The target is the DUF7674 domain-containing protein of Leucobacter viscericola, possibly a single domain of it: MENNFSPTTPEDNDFSAALADSVHDLTPLWEEHMNDPIDEALPYIFLSDVARWAEANAVEHEDTVLQILSILNDGYLHGQGDVPNLIRVGFGESILIDTPLVPLLTGELRKWHNLDFGLTN

The starting antibody Fv, numbered sequentially along each chain: VH: QVQLVQSGAEVKKPGSSVKVSCKASGGTFGSKEISWVRQAPGQGLEWMGGIIHLLGIRNYAQKFQGRVTITADESTSTAYMELSSLRSEDTAVYYCARGSLNQGLLEFWGQGTLVTVSS VL: DIVMTQSPDSLAVSLGERATINCKSSQSLFLKMIQENLLAWYQQKPGQPPKLLIYWASRRASGVPDRFSGSGSGTDFTLTISSLQAEDVAVYYCQQDYSRPLTFGQGTKVEIK

Predicted starting complex, target first:
Amino acid sequence: MENNFSPTTPEDNDFSAALADSVHDLTPLWEEHMNDPIDEALPYIFLSDVARWAEANAVEHEDTVLQILSILNDGYLHGQGDVPNLIRVGFGESILIDTPLVPLLTGELRKWHNLDFGLTN
Amino acid sequence: QVQLVQSGAEVKKPGSSVKVSCKASGGTFGSKEISWVRQAPGQGLEWMGGIIHLLGIRNYAQKFQGRVTITADESTSTAYMELSSLRSEDTAVYYCARGSLNQGLLEFWGQGTLVTVSS
Amino acid sequence: DIVMTQSPDSLAVSLGERATINCKSSQSLFLKMIQENLLAWYQQKPGQPPKLLIYWASRRASGVPDRFSGSGSGTDFTLTISSLQAEDVAVYYCQQDYSRPLTFGQGTKVEIK
């Protein structure tokens, strides 16, 4: 990614850090993300990696995945500034079609998943 | 449903350029990686590069660096691949394919665009 | 660049019999973050674009029949078609999703014996 700039906002960084702090299983992911010398802290990429983690763990760690989804739905509804867009785009639009994560989606995350794949109501 | 529709077949002379379009519909556009993959007749698949428009990221395989330009137009949900200084070995079917942010799984593919480079 | 090598280059299998395709990567495809191997398999029938069959080495993509299965880890991977059907005649490609540039194996053509 030569000379490309991705917007980094304080509220996106704060939300991402708080998510990682609230969900212990995400701490290693957050630390690896923050230590990447090539990328600045890019909350969109972190949320994309959280989506990939959630897809991998939807069956064996369902309770943790549900905790993550609860925090994300709340952040979408009540987050400041860019946080709703971060959640929709970074996490929501990173979900693959027809994976074990999909049945766990509710609320705003489910609506966006359906829009992202062109699914009907 | 997600669909990727590409522009039609092209016949080109050596030394010219070609620009292939890939229009996405049925889903979101700017946050997805749109990759370009080519396949010469009777040959395998070769990734050329990709774009994640929302993040301003453009990646090119080193083999094509300097000859390929990948762009996107958010307002029309269309990605473009332009290949310059064409040679006969550039004769191939060119595919666009859609992955997700930060993942190289190509879930959706365009129909392919045949580019023929001949004297 | 990660080099992907498939074997065999072509394979003839009787209807209803097992087809096995191997793929080897020049380095490990294991991603610790999710404990998965970032290896995908694609099917390409004549005149059609490739179609995703398997991701993360062993997970079937949407709509893929149960007769397709993927296995392996690290650098060695296998695609198995447990009971070959007529519609499975195609070229199969492995692809690593570990790093850019994305790279594919050279392909394995599967035919009916």
């Amino acid at each position: 990614m030569e000379n490309n700039f991705s917007p980094t906002t304080p509220e996106d960084n704060d939300f991402s850090a708080a998510l990682a702090d609230s969900v212990h299983d995400l701490t290693p992911l957050w630390e690896e993300h923050m230590n990447d010398p090539i990328d600045e802290a890019l909350p969109y990429i972190f949320l994309s990696d959280v989506a990939r983690w959630a897809e991998a763990n939807a069956v064996e760690h369902e309770d943790t995945v549900l905790q993550i989804l609860s925090i994300l739905n709340d952040g979408y509804l009540h987050g400041q500034g860019d946080v709703p867009n971060l959640i929709r785009v970074g996490f929501g639009e990173s979900i693959l079609i027809d994976t074990p994560l999909v049945p766990l989606l509710t609320g705003e995350l489910r609506k966006w998943h359906n829009l992202d794949f062109g699914l009907t109501n | 449903q997600v669909q990727l529709v590409q522009s039609g077949a092209e016949v080109k002379k050596p030394g010219s350029s070609v620009k292939v379009s890939c229009k996405a519909s049925g889903g979101t556009f700017g946050s997805k990686e749109i990759s370009w993959v080519r396949q010469a007749p009777g040959q395998g698949l070769e990734w050329m590069g990709g774009i994640i428009h929302l993040l301003g990221i453009r990646n090119y395989a080193q083999k094509f660096q300097g000859r390929v330009t990948i762009t996107a137009d958010e307002s029309t949900s269309t990605a473009y691949m332009e290949l310059s200084s064409l040679r006969s070995e550039d004769t191939a079917v060119y595919y666009c394919a859609r992955g997700s942010l930060n993942q190289g799984l190509l879930e959706f593919w365009g129909q392919g665009t045949l580019v023929t480079v001949s004297s | 660049d990660i080099v992907m090598t498939q074997s065999p280059d072509s394979l003839a299998v009787s209807l209803g019999e097992r087809a096995t395709i191997n793929c080897k990567s020049s380095q490990s495809l294991f991603l610790k973050m999710i404990q998965e191997n970032l290896l995908a398999w694609y099917q390409q029938k004549p005149g059609q674009p490739p179609k995703l069959l398997i991701y993360w080495a062993s997970r079937r993509a949407s709509g893929v029949p149960d007769r397709f299965s993927g296995s392996g880890s690290g650098t060695d991977f296998t695609l198995t078609i447990s009971s070959l059907q007529a519609e499975d005649v195609a070229v199969y490609y492995c692809q690593q999703d570990y790093s850019r540039p994305l790279t594919f194996g050279q392909g394995t053509k599967v035919e009916i014996k």

All structures and binding effects here are computed predictions, not measurements.

What does heavy-chain G56Y + light-chain Y55F do? G56 grazes target N4, and Y55 rests on target L96.

Result: The modelled interaction gets weaker. Y56 packs and hydrogen-bonds with target N4, and F55 keeps the L96 contact, so these contacts do not explain the decline.

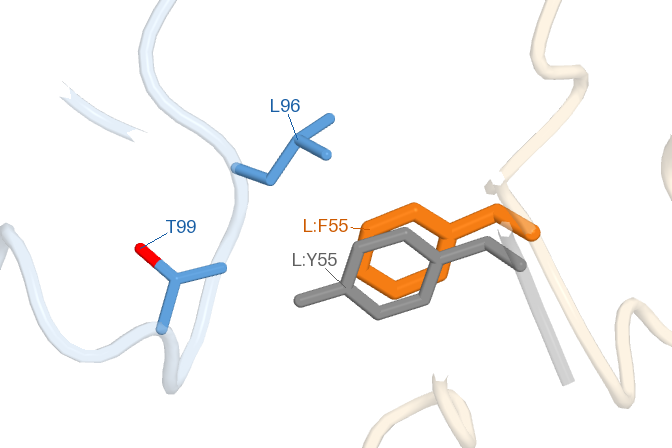
Light-chain Y55F beside target L96 and T99, with the old side chain gray, the new one orange and target residues blue. Dashes in these pictures mark polar contacts in a single prediction; a bond that most other predictions lack is treated as absent in the text.

How does heavy-chain Q103S + light-chain I34L compare? Q103 lies against target R52, and I34 against target R52 and W53.

Result: Predicted binding is essentially unchanged, so the starting design remains the running best. L34 keeps both contacts, as suits a similar hydrophobic side chain. S103 loses steady contact and heavy-chain L101 loses its hydrogen bond to target S48, suggesting neither is essential here.

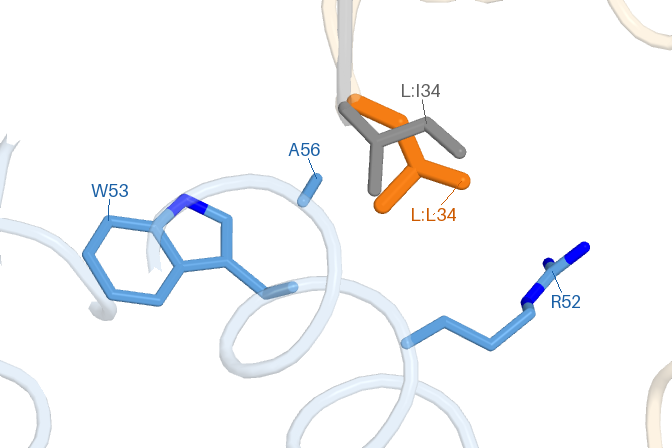
Light-chain I34L with target R52, W53 and A56.

What follows from heavy-chain R98Y + light-chain M33R + W56V? R98 brushes target D116 and F117, M33 packs against target L29 and D49, and W56 covers target R52, E55 and A56.

Result: The combination is predicted to be severely damaging, and no reliable binding pose emerges. Valine may cover too little of the helix, and arginine may be repelled by target R52, but neither effect is isolated.

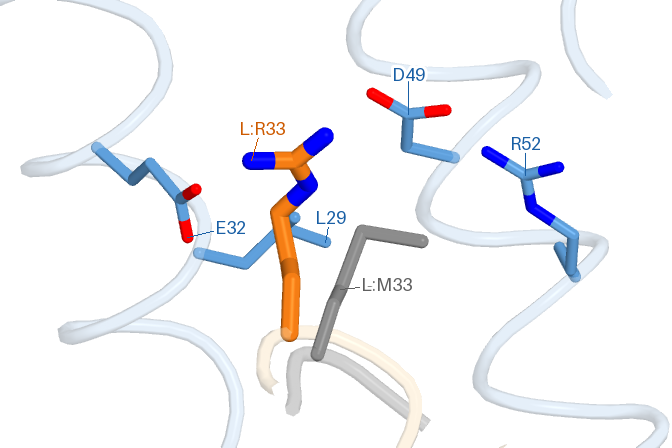
Light-chain M33R overlaid on the earlier pose, near target L29, E32, D49 and R52.

What about heavy-chain G26F + light-chain I34K? G26 shares a backbone hydrogen bond with target G118, and I34 sits on target R52 and W53.

Result: This design greatly underperforms in silico, with its placement uncertain. Lysine could bring unwelcome positive charge beside target R52, where leucine was tolerated, or the loop may need glycine's flexibility.

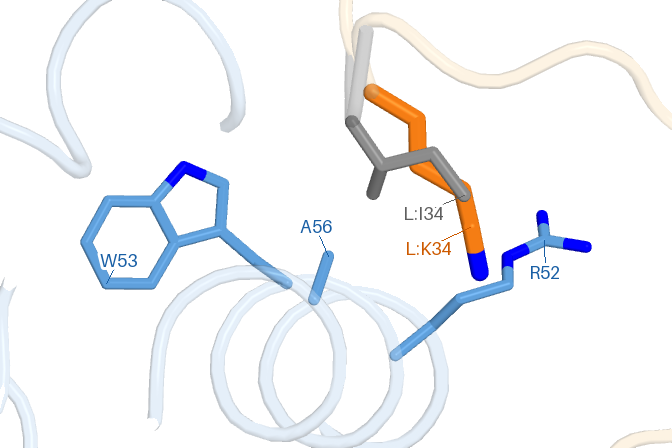
Light-chain I34K overlaid on the earlier pose, near target R52, W53 and A56.

How does heavy-chain L101V + F108K + light-chain L38Q fare? L101 packs and hydrogen-bonds with target S48, F108 meets target F117, and L38 skims target R52.

Result: The modelled interaction gets much weaker, leaving no dependable pose. All three substitutions shrink or replace hydrophobic side chains, which may undermine the interface or the antibody's own packing.

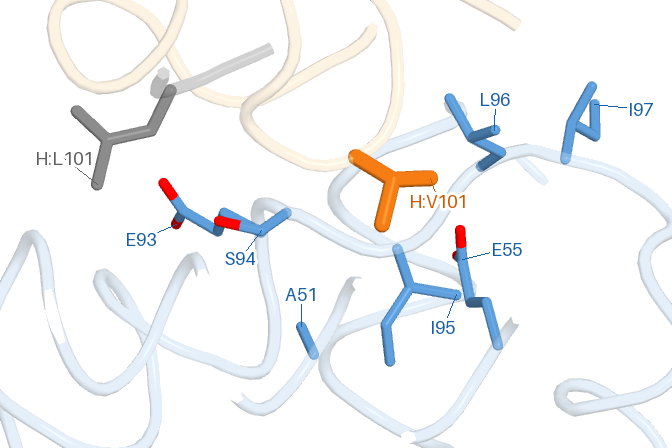
Heavy-chain L101V overlaid on the earlier pose, near target A51, E55 and E93 through I97.

What happens with heavy-chain L101N + Q103T + E107L? L101 contacts target S48 and Q103 target R52, while E107 lies on target L96 and hydrogen-bonds to the I97 backbone.

Result: These substitutions are predicted to be highly damaging, and the pose is unresolved. Leucine's side chain cannot make the glutamate's hydrogen bond, and asparagine offers less hydrophobic surface; either could matter.

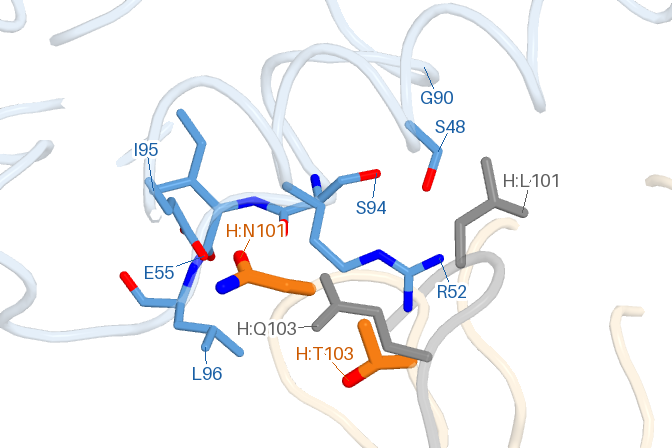
Heavy-chain L101N + Q103T overlaid on the earlier pose, near target S48, R52, E55, G90 and S94 through L96.

What is the effect of heavy-chain S31Y + L101F? S31 hydrogen-bonds to target E93, and L101 contacts target S48.

Result: The pair is predicted to be advantageous and becomes the running best. Y31 packs against target R88, V89 and E93. F101 spans target Y44, S48, G90 and E93, and its backbone hydrogen-bonds with E93 and S94. Heavy-chain K32 gains a salt bridge to target E93, while heavy-chain N102 loses its bond to target D49. The rings probably fill space that the smaller side chains left empty.

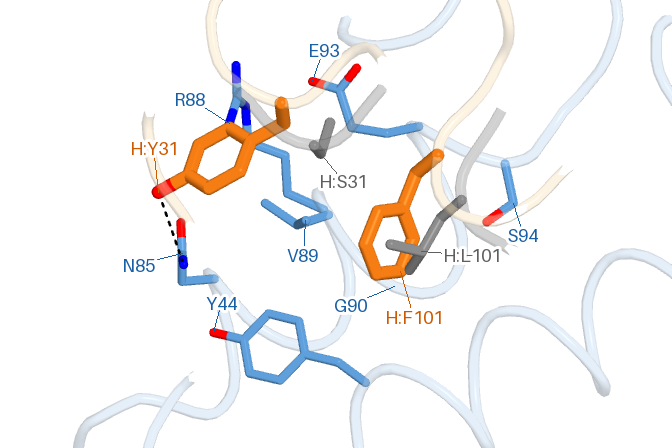
Heavy-chain S31Y + L101F with target Y44, R88, V89, G90, E93 and S94.

Where does heavy-chain I57A + R58K + Q103D lead? I57 and R58 graze target N4 and E2, respectively. Q103 now both packs on target R52 and hydrogen-bonds to the S94 backbone.

Result: The design underperforms the running best in silico. A57 meets target N3 and K58 bonds to the E2 backbone, but D103 only brushes target L96. Heavy-chain T28 loses its packing and backbone bond with target D116, and heavy-chain F101 its bond to target S94. Peripheral gains apparently fail to offset these losses.

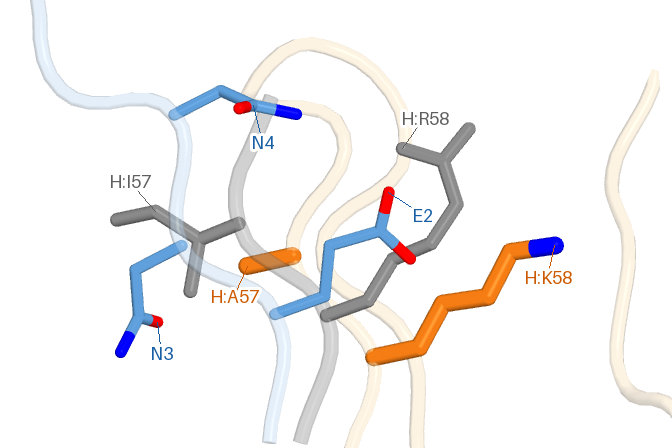
Heavy-chain I57A + R58K with target E2, N3 and N4.

And heavy-chain I57A + S100P + Q103D? I57 skims target N4, S100 rests on target S94, and Q103 engages target R52 and S94.

Result: The modelled interaction gets stronger, making this the running best. A57 packs against target N4, P100 against target S94 and L96, and D103 forms a salt bridge with target R52. The previous design also had A57 and D103, so the difference lies in adding proline or retaining heavy-chain R58. Proline may stiffen the loop and aim the aspartate at the arginine.

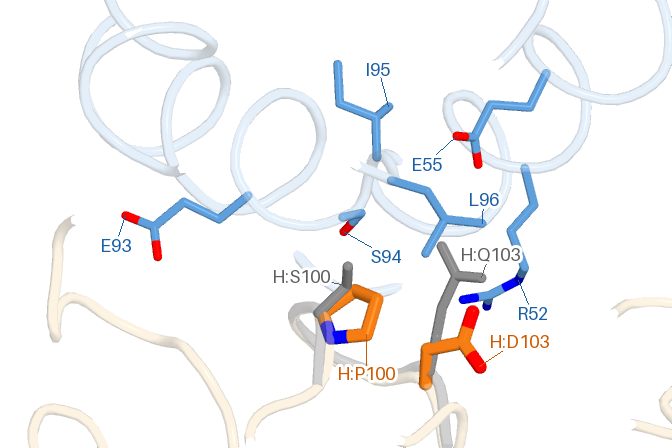
Heavy-chain S100P + Q103D with target R52, E55 and E93 through L96.

What comes of heavy-chain F108L + light-chain M33Y? F108 touches target I97 and F117, and M33 touches target L29 and D49.

Result: This design outperforms in silico and takes over as the running best. L108 has no steady target contact, but Y33 preserves methionine's packing and adds a hydrogen bond to target D49. Heavy-chain T28 and L54 also reach target W112 and Y44, respectively. Tyrosine plausibly suits this mixed hydrophobic and acidic patch, although the substitutions are not tested separately.

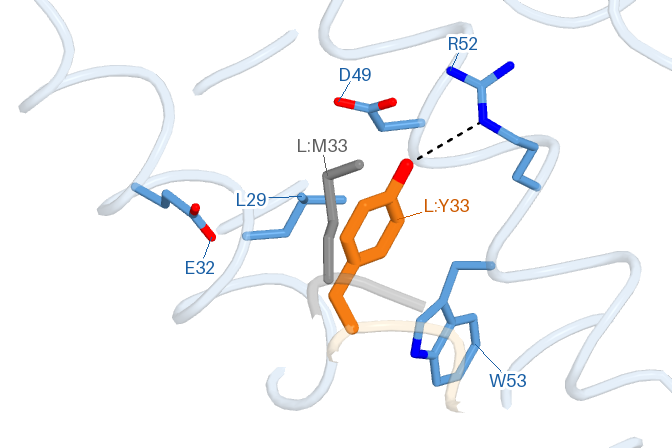
Light-chain M33Y with target L29, E32, D49, R52 and W53.

How does heavy-chain N102G + light-chain Y33F perform? N102 hydrogen-bonds to target S48, while Y33 packs against target L29 and D49 and hydrogen-bonds to the latter.

Result: The pair is predicted to be damaging. G102 scarcely reaches target S48 and R52, and F33 lies on target L29 and W53, leaving D49. Both polar side-chain bonds to this helix disappear, which likely contributes.

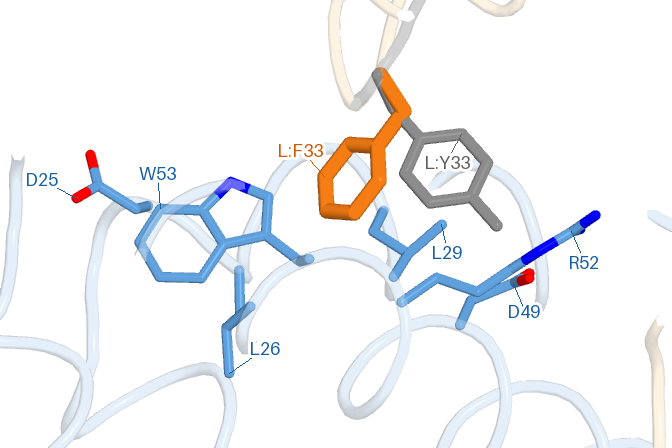
Light-chain Y33F with target L29, D49, R52 and W53.

What changes with heavy-chain D103N + E107D? D103 pairs with target R52. E107 packs along target L96, I97 and F117 and hydrogen-bonds to the I97 backbone.

Result: The modelled interaction gets far weaker. Neutral N103 barely reaches target R52, shorter D107 retains only target L96, and heavy-chain T28 loses target W112 and L115. Charge at 103, reach at 107, or both appear to matter despite the conservative chemistry.

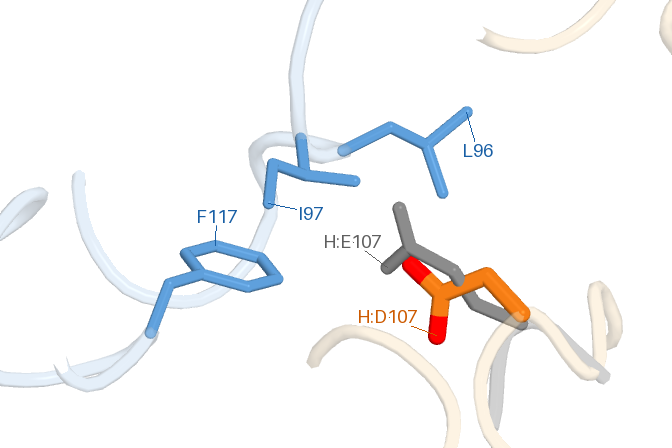
Heavy-chain E107D with target L96, I97 and F117.

What does heavy-chain Y31S + E107I + light-chain Y33M bring? Y31 contacts target V89 and E93, E107 contacts target L96, I97 and F117, and Y33 contacts target L29 and D49.

Result: The design underperforms by a wide margin in silico. S31 still contacts target V89 and E93, but M33 lacks the D49 hydrogen bond and I107 merely grazes target L96. Backbone bonds to target L115, F117 and G118 also vanish. Losing the glutamate is a plausible cause, though two tyrosines go with it.

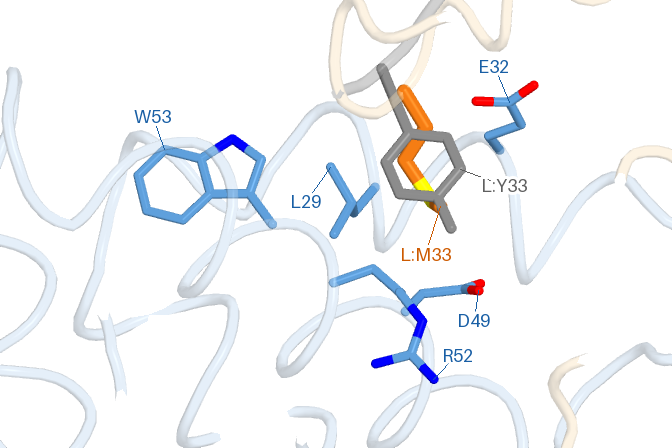
Light-chain Y33M with target L29, E32, D49, R52 and W53.

What about heavy-chain G27L + R58K + F101Y? G27 brushes target L115, D116 and G118, and R58 brushes target M1. F101 nestles among target Y44, S48, V89, G90 and E93, with backbone bonds to E93 and S94.

Result: The set is predicted to be very damaging. L27 meets target E93, K58 has no steady contact, and Y101 shifts to target A51, R52 and S94. Heavy-chain T28 loses target W112 and L115. The added hydroxyl may not fit phenylalanine's site, or leucine may displace its own loop.

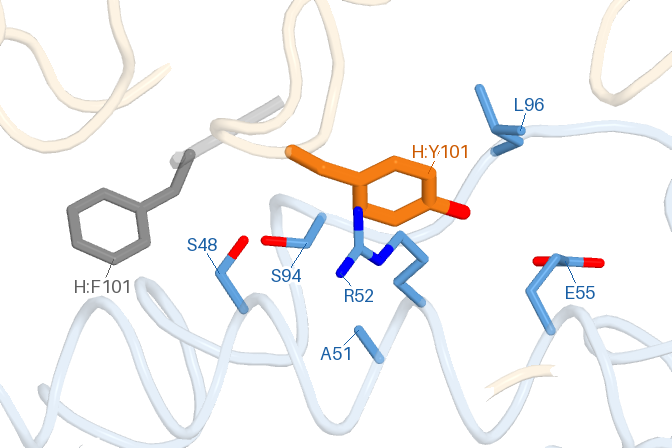
Heavy-chain F101Y, with the earlier binder overlaid on the new pose, near target S48, A51, R52, E55, S94 and L96.

The best design overall carries heavy-chain S31Y + I57A + S100P + L101F + Q103D + F108L + light-chain M33Y. It far outperforms the starting design in silico, with a confidently modelled interface: VH: QVQLVQSGAEVKKPGSSVKVSCKASGGTFGYKEISWVRQAPGQGLEWMGGIIHLLGARNYAQKFQGRVTITADESTSTAYMELSSLRSEDTAVYYCARGPFNDGLLELWGQGTLVTVSS VL: DIVMTQSPDSLAVSLGERATINCKSSQSLFLKYIQENLLAWYQQKPGQPPKLLIYWASRRASGVPDRFSGSGSGTDFTLTISSLQAEDVAVYYCQQDYSRPLTFGQGTKVEIK

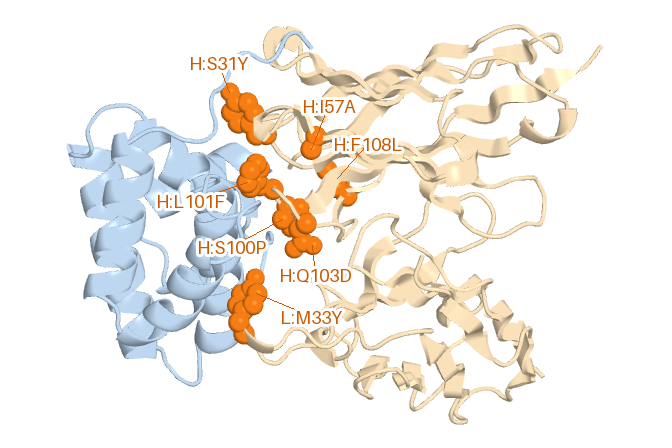
The final complex, with the target pale blue, the binder pale orange and side chains differing from the start as orange spheres.

The predictions favor a heavy chain with phenylalanine at 101 among target Y44, G90 and E93, tyrosine at 31 against target V89, and proline at 100 beside target S94 and L96. They favor polar partners too: heavy-chain N102 for target S48, D103 for target R52 in the proline-containing loop, and E107 for the target I97 backbone. Heavy-chain T28 and K32 hold target D116 in the best model.

On the light chain, the predictions favor tyrosine at 33 for target L29 and D49, an aliphatic residue at 34 against target W53, and retaining W56 over target R52, E55 and A56. They discourage positive charge near target R52, shortening or neutralizing heavy-chain E107, adding bulk at heavy-chain G26 or G27, and trading central contacts for ones at the target's N-terminus. Every design combines substitutions, so these individual preferences remain inferences.